# Substitutions in a nanobody directed at an endosialidase

## Sequences and site

Target, an endosialidase from Eubacteriales (possibly a single domain): MSVVKELIRTDQDGTISFGNYELTKKTKLTDYEFKGDLYKIKTYNEITRLEKNDNLLYESVPGTAVTELDVNDTKVSYKISGNGNVSVTMGMQDDTEYRVVIDGVVAGHIKTSMGGKLSFSVELTEGKEAAVEIDVVG

Starting binder, a 116-residue nanobody: QVQLQESGGGLVQAGGSLRLSCVASGRIDSTWPRVWFRQAPGKERKFVAAILEDVPVYAESVKGRFTISRDNAKNTVHLQMNSLKPEDTAVYYCHSHLTGSDDEYWGKGTQVTVSS

Backbone model:
Amino acid sequence: MSVVKELIRTDQDGTISFGNYELTKKTKLTDYEFKGDLYKIKTYNEITRLEKNDNLLYESVPGTAVTELDVNDTKVSYKISGNGNVSVTMGMQDDTEYRVVIDGVVAGHIKTSMGGKLSFSVELTEGKEAAVEIDVVG
Amino acid sequence: QVQLQESGGGLVQAGGSLRLSCVASGRIDSTWPRVWFRQAPGKERKFVAAILEDVPVYAESVKGRFTISRDNAKNTVHLQMNSLKPEDTAVYYCHSHLTGSDDEYWGKGTQVTVSS
């Protein structure tokens, strides 16, 4: 489980990896193009934030690294790592119920408001990663 | 445009308690966490606690001793710090986001000093 030293990359399977929580200063990369979308990453030990086309996709407090991010209309999945417990906020659809699963355990069913923001916590141990799956319900 | 102001810091003996407050002078998006960080002299600023929708998250080093809470009517977040230790000595900062903005906001900090 490694931070993404180049801040953001795409892998051959079409997933995106991003974030470097080892950095001590806020570091940004803008205009990263993948499949017609533009991504912006801001990352360091205090925050990791990924935007797609100027909209929030992912933010954590404190900073994290994310690998294997796969986003489609009904599901988001990724692996997350960091130095301890984190608060994660995802940019999702408005007024939509989601099931959040962390390491195979249902963490909750959460309905977003008109802002589309979905927030939950992940308990992380240094050197370990957790698998996150988010599915649309009903 | 949004300003965050911390208060409630001070000097306290080990084992004592302090209650910090952070008042926001503008609209805070309630769908974002309200967060406390702290910075000890010569160290990196570190996460302490966050609260979203009345669900808190704590750094392992403060779990069981600190309690975060919020009062949305007063646009305020609190940090109750009990069983304080010298290693809790730091400047404590609150942090928030605005709706629809890249900007994140930090307070100027409040000093907490725990003497042995």
């Amino acid at each position: 489980m490694s931070v993404v030293k180049e801040l953001i990359r795409t892998d051959q399977d079409g997933t995106i990896s991003f974030g470097n929580y080892e950095l001590t200063k806020k570091t940004k990369l803008t205009d990263y193009e993948f499949k017609g979308d533009l991504y912006k990453i801001k990352t360091y030990n205090e925050i990791t934030r990924l935007e797609k086309n100027d909209n929030l996709l992912y933010e954590s407090v404190p900073g994290t690294a994310v690998t294997e991010l796969d986003v489609n209309d009904t599901k988001v999945s990724y692996k997350i790592s960091g130095n301890g417990n984190v608060s994660v906020t995802m940019g999702m659809q408005d007024d939509t119920e989601y099931r959040v699963v962390i390491d195979g355990v249902v963490a909750g069913h959460i309905k977003t408001s008109m802002g589309g923001k979905l927030s939950f916590s992940v308990e992380l141990t240094e050197g370990k990663e957790a698998a996150v799956e988010i599915d649309v319900v009903g | 445009q949004v300003q965050l102001q911390e208060s409630g810091g001070g000097l306290v003996q080990a084992g004592g308690s302090l209650r910090l407050s952070c008042v926001a002078s503008g609209r805070i998006d309630s769908t974002w966490p309200r967060v406390w960080f702290r910075q000890a002299p010569g160290k990196e600023r570190k996460f302490v606690a966050a609260i979203l929708e009345d669900v808190p998250v704590y750094a392992e080093s403060v779990k069981g001793r600190f309690t975060i809470s919020r009062d949305n009517a007063k646009n305020t977040v609190h940090l109750q710090m009990n069983s304080l230790k010298p290693e809790d000595t730091a400047v404590y900062y609150c942090h928030s986001h605005l709706t629809g903005s890249d900007d994140e906001y930090w307070g100027k900090g409040t000093q907490v000093t725990v003497s042995s």

Residues were numbered sequentially along each chain, without an antibody numbering scheme. All structures and effects on binding came from computation rather than measurement.

The site lay mainly on target strands. One part was charged, with Lys26, Lys28, Lys42 and Arg49 as well as Glu46, Glu51 and Glu59, and faced the binder's CDR3. A polar stretch including target Asn85, Ser119 and Ser121 faced CDR2. Target Val61 and Pro62 lay against binder Phe47, while binder Arg45 formed a salt bridge with target Glu46.

Each variant was built on the best design so far, called the reference, and compared with it. Substitutions carried forward only where stated.

## Contacts of the CDR loops

The first variant combined L52F and V57A in CDR2, where Leu52 rested on target Ser119 and Val57 on target Asn85 and Ser121. The pair was predicted to weaken binding greatly, and no reliable complex emerged. The ring may have crowded the surface, or alanine may have left a gap.

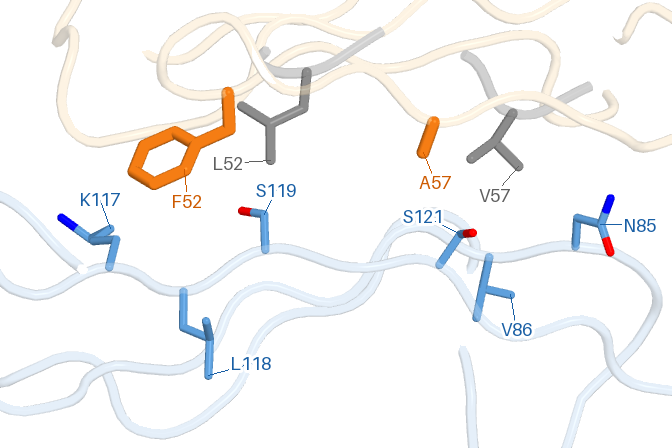
L52F and V57A near target Asn85, Ser119 and Ser121, with old side chains in gray, new ones in orange and target residues in blue. Only one of the repeated predictions is pictured each time, with dashes for its possible hydrogen bonds; the description keeps to bonds found in a majority of the models.

H97N replaced a CDR3 histidine that hydrogen-bonded to target Glu59. The modelled interface deteriorated, and the binder's position became uncertain. Asparagine can also donate a hydrogen bond, but it is shorter and may not have reached the carboxylate.

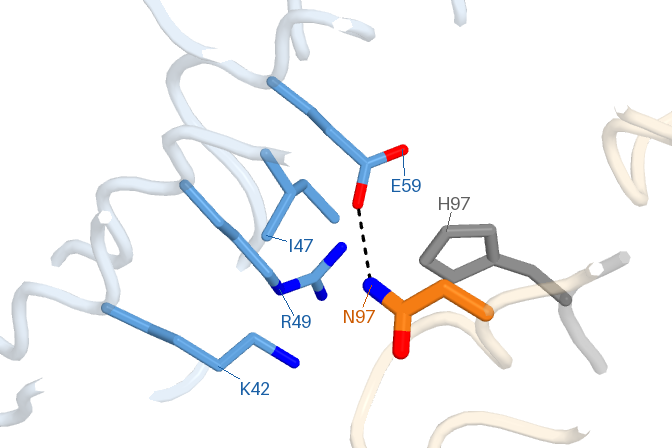
H97N with target Lys42, Ile47, Arg49 and Glu59.

D29Q and S101N altered residues that only grazed the target, Asp29 at Lys117 and Ser101 at Arg49. Predicted binding was essentially unchanged. Gln29 made no stable contact, and Asn101 brushed target Arg49 and Glu51. Binder His97 gained contacts with target Lys42 and Arg49, while binder Glu104 approached the like-charged target Glu46. Both substituted positions seemed peripheral enough to tolerate a polar exchange.

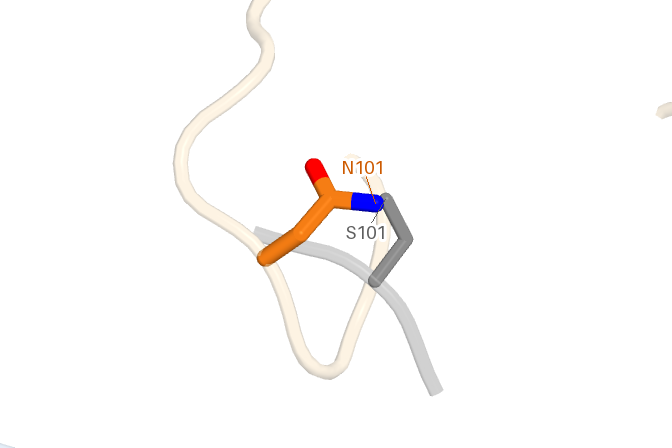
S101N, with no target residue near enough to be drawn.

L52D and V57K put charges in place of the CDR2 side chains lying on target Ser119, Asn85 and Ser121. This variant was expected to be a much weaker binder and could not be placed with confidence. Charged groups are costly to strip of water, and these neutral target residues probably offered little in return.

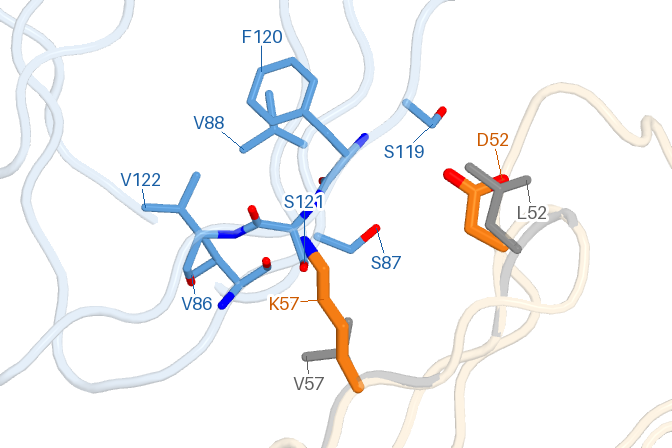
V57K and L52D laid onto the reference pose, with target Val86, Ser87, Ser119 and Ser121.

A50D changed an alanine in slight contact with target Ser87, and V57N changed the valine on target Asn85 and Ser121. Together they sharply degraded the modelled interface, leaving no dependable pose. A carboxylate may have fitted poorly in the space of a methyl group, or the amide may have packed less well than valine.

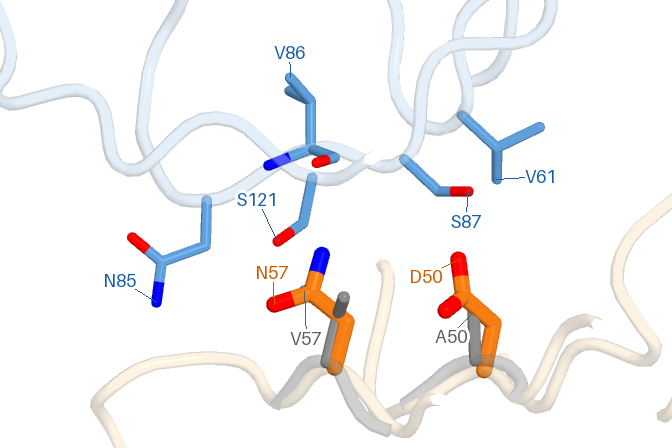
V57N and A50D laid onto the reference pose, with target Val61, Asn85, Ser87 and Ser121.

P33I was paired with D102P. Pro33 in CDR1 lightly touched target Ser87 and Thr89, and Asp102 in CDR3 sat near the like-charged target Glu51. Binding was predicted to weaken greatly, and the complex was poorly defined. Removing one proline and introducing another could have reshaped either loop, outweighing any relief of repulsion.

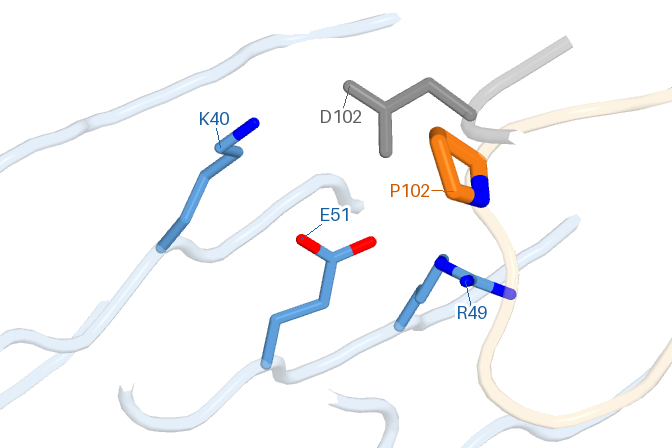
D102P laid onto the reference pose, with target Lys40, Arg49 and Glu51.

## The serine-rich strands

D29K, T31G and L52I were introduced together. Asp29 and Thr31 had marginal contact with target Lys117, and Leu52 lay on target Ser119. The modelled interface improved, and this variant became the reference. Lys29 and Gly31 had no lasting target contact, while Ile52 skimmed target Ser87, Thr89 and Ser119. Binder Glu53 now packed against Ser119, and binder Phe37 lost contact with target Val61. A subtle resettling of CDR2 was plausible, but no single substitution could be credited.

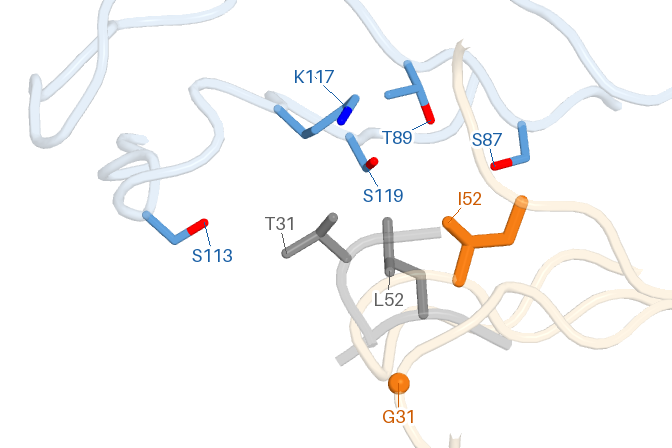
L52I and T31G with target Ser87, Thr89, Lys117 and Ser119.

E53V then replaced the glutamate lying against target Ser119. A far weaker binder was expected, and no trustworthy pose was found. The long, flexible acid may have suited this polar surface, near target Lys117, better than a short branched hydrocarbon did.

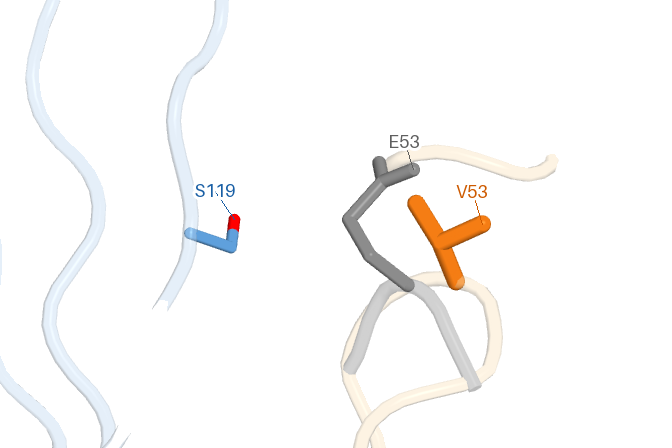
E53V beside target Ser119.

P56I altered a CDR2 proline with no consistent target contact. It was predicted to strengthen binding greatly and was carried forward. Ile56 itself also stayed clear of the target, but its neighbour Val55 came to rest on target Ser121. Farther away, binder Glu104 moved close to target Glu46. The benefit was probably indirect: proline restricts the backbone, and its removal may have let CDR2 lie more closely along the target strand.

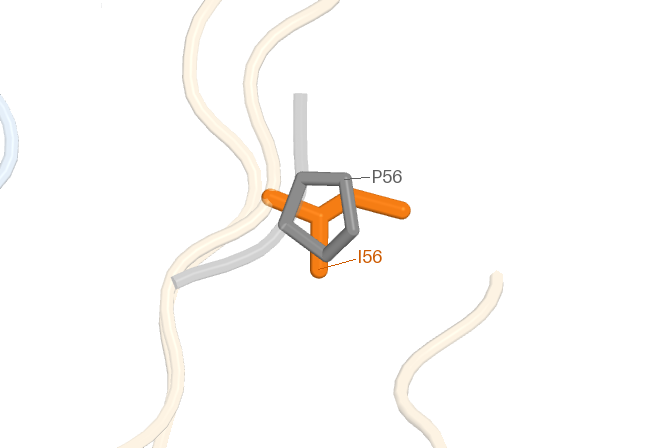
P56I, with no target residue within drawing range.

E53D and V55E were tested on that reference. Glu53 formed a salt bridge with target Lys117 and touched Ser119, while Val55 covered target Ser119, Phe120 and Ser121. The modelled interface deteriorated severely. Asp53 hydrogen-bonded to Ser119 but lacked the salt bridge, and Glu55 hydrogen-bonded to Ser121 while still touching Ser119 and Phe120. Elsewhere, binder Glu60 lost its hydrogen bond to target Asn85, and the salt bridge with target Lys42 passed from binder Glu104 to Asp102. The new hydrogen bonds apparently did not repay the shorter reach at 53, the added charge at 55, or both.

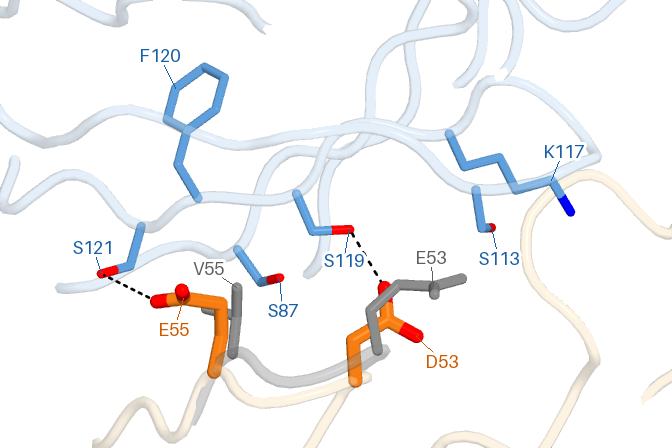
V55E and E53D with target Lys117, Ser119, Phe120 and Ser121.

## CDR3 and the charged patch

S101R and E104K made CDR3 more positive. Ser101 had only brushed target Lys42 and Arg49. Glu104 formed salt bridges with target Lys26 and Lys42, hydrogen-bonded to Tyr44, touched Ile47 and lay near Glu46. The variant was expected to bind far more weakly and had no well-defined pose. Repulsion from the target's lysines and arginine was the likely cause.

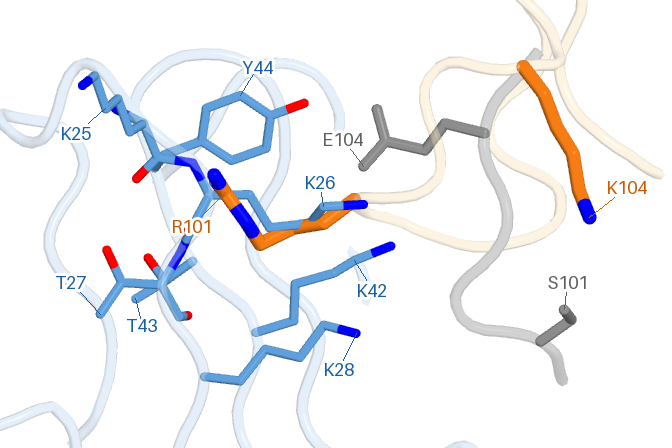
E104K and S101R laid onto the reference pose, with target Lys26, Lys28, Lys42 and Tyr44.

E53D and E104A shortened the acid paired with target Lys117 and removed the one paired with target Lys26 and Lys42. Predicted binding fell steeply, and the binder could not be positioned reliably. Salt bridges may have been lost at both sites, although their shares could not be separated.

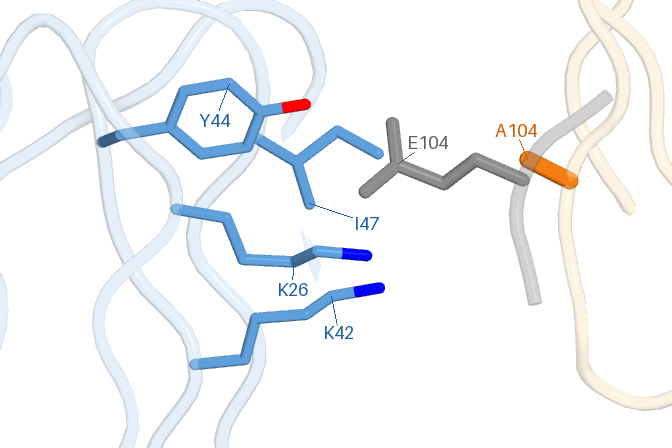
E104A laid onto the reference pose, with target Lys26, Lys42, Tyr44 and Ile47.

T99P replaced a CDR3 threonine that lay against target Leu56 and Lys117. The modelled interface neither improved nor deteriorated appreciably. Pro99 made a backbone hydrogen bond to target Arg49, binder Asp102 packed against target Lys42, and binder Glu104 moved away from target Glu46. These gains seemed to balance the lost threonine contacts.

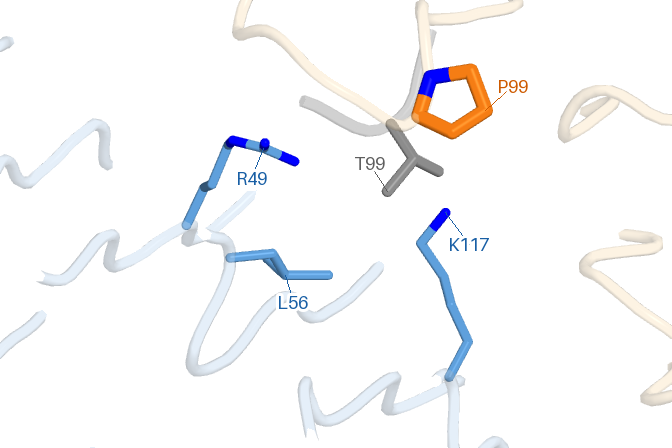
T99P with target Arg49, Leu56 and Lys117.

V57W, H97N and D102Y were combined next. Val57 lay along target Asn85, Val86 and Ser87, and His97 was bonded to target Glu59. Asp102 formed salt bridges with target Lys28 and Lys40 and a backbone hydrogen bond to Lys42, though it remained near Glu51. The combination was predicted to weaken binding greatly and gave no credible complex. H97N had already been unfavourable alone, and the bulk of tryptophan or the loss of the acid may have added to that.

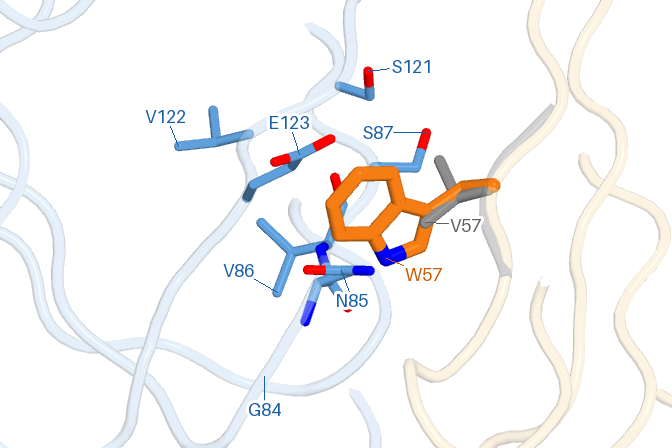
V57W laid onto the reference pose, with target Asn85, Val86, Ser87 and Ser121.

## The Val61 surface and the CDR3 loop

P33M was paired with E104D. Pro33 had no persistent target contact in this reference, whereas Glu104 engaged target Lys26, Lys42, Tyr44 and Ile47 and lay near Glu46. This variant was expected to be a stronger binder and became the reference. Met33 packed against target Val61. Asp104 kept only the salt bridge to Lys26, and binder Asp102 took up one with Lys42. Binder Ile52 and Glu53 lost their packing on target Val61 and Ser119, respectively. The flexible, nonpolar methionine plausibly suited the valine, but this variant alone could not apportion the gain.

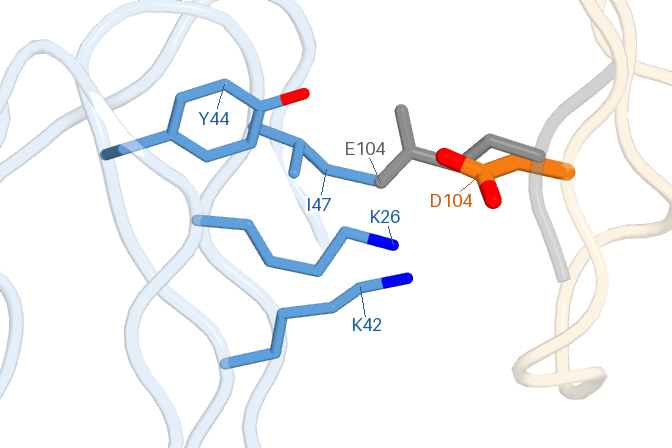
E104D with target Lys26, Lys42, Tyr44 and Ile47.

G100Y added a large ring at a glycine that lightly touched target Arg49, Glu51, Leu56 and Glu59. The modelled interface deteriorated. Tyr100 merely grazed Arg49, although binder Thr99 gained hydrogen bonds to Arg49 and target Lys117. The ring found no surface to cover, and the loop may have needed glycine's flexibility.

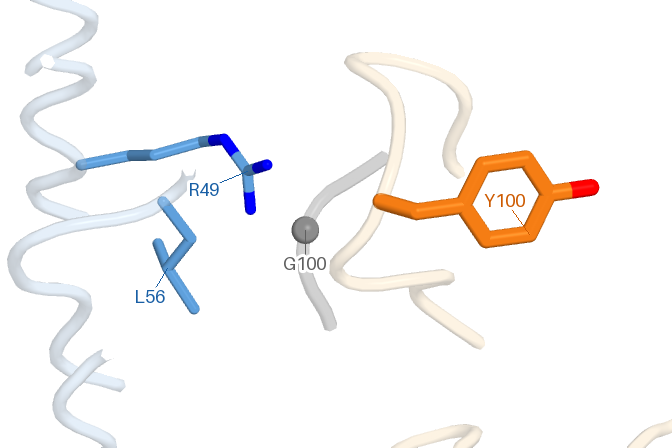
G100Y with target Arg49 and Leu56.

D102Q neutralised an aspartate that by now formed salt bridges with target Lys28, Lys42 and Arg49. The substitution was predicted to weaken binding drastically. Gln102 made a hydrogen bond to target Glu51 in place of those salt bridges. This strongly suggested that the basic cluster needed a negative charge here, consistent with the earlier variants carrying proline or tyrosine.

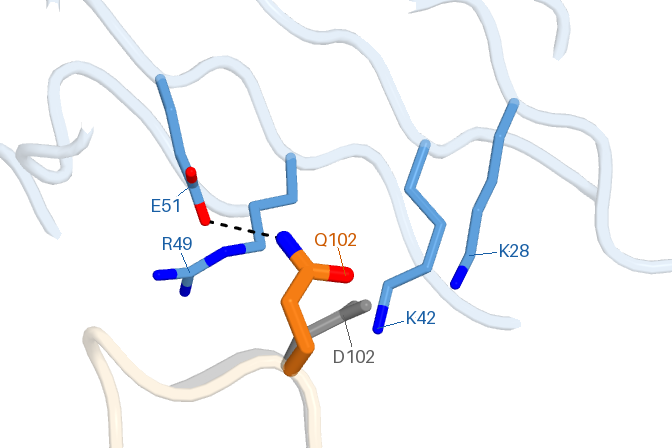
D102Q with target Lys28, Lys42, Arg49 and Glu51.

D104E restored glutamate at the position paired with target Lys26. Binding was expected to stay about the same, and the reference was kept. Glu104 formed the same salt bridge, so charge appeared to matter more than length. Because this reversal cost nothing evident, the earlier gain from P33M and E104D probably came from the methionine.

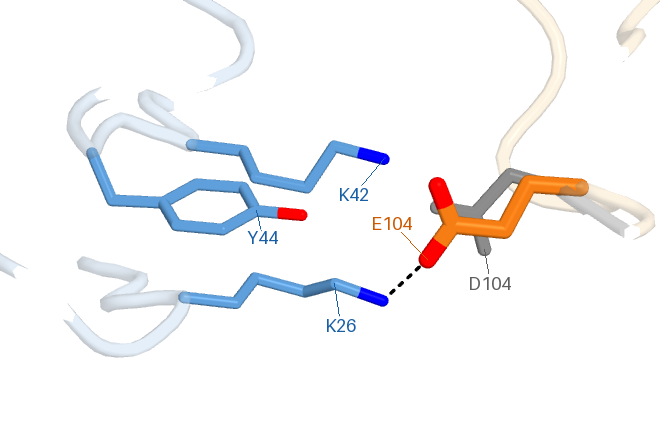
D104E with target Lys26, Lys42 and Tyr44.

## The resulting complex

The best design overall carried D29K, T31G, P33M, L52I, P56I and E104D. It was predicted to bind far more strongly than the starting nanobody, and its interface was modelled with confidence.

Its sequence: QVQLQESGGGLVQAGGSLRLSCVASGRIKSGWMRVWFRQAPGKERKFVAAIIEDVIVYAESVKGRFTISRDNAKNTVHLQMNSLKPEDTAVYYCHSHLTGSDDDYWGKGTQVTVSS

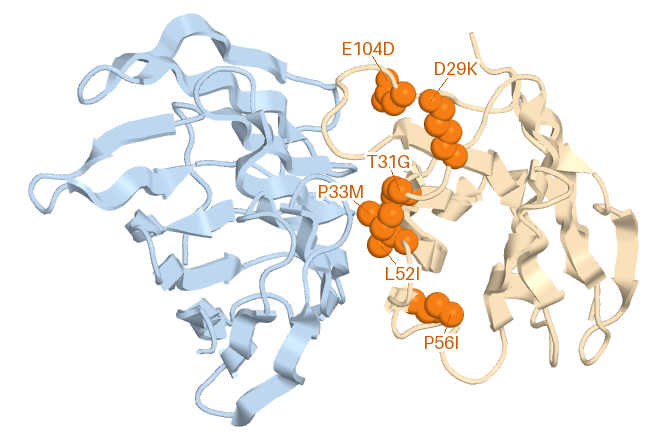
The whole final complex, with the target in pale blue, the binder in pale orange and side chains that differ from the start as orange spheres.

## What the target wants from a binder

The predictions favoured an acidic CDR3 against the target's basic patch. Binder Asp102, facing target Lys28, Lys42 and Arg49, had the clearest support, and either aspartate or glutamate served at 104 opposite target Lys26. Histidine was preferred to asparagine at 97, opposite target Glu59, and glycine to tyrosine at 100.

In CDR2 they favoured compact nonpolar side chains, with Val55 on target Ser119 and Phe120 and Val57 along target Asn85 to Ser87, although these valines were only ever changed alongside other residues. Isoleucine in place of proline at 56 gave the largest predicted gain without touching the target. Glutamate was preferred at 53, even though it was not a main contact in the final model.

Target Val61 was best covered by hydrophobic binder residues: Met33, Val35 and Phe47. The framework also contributed untested contacts, with Phe37, Arg45 and Trp106 around target Glu46, Glu60 at target Asn85 and Lys63 at target Glu123.

The predictions argued against neutralising position 102, making CDR3 more positive, and adding charges or large rings to the CDR2 packing face. New hydrogen bonds did not compensate in variants that gave up salt bridges to gain them.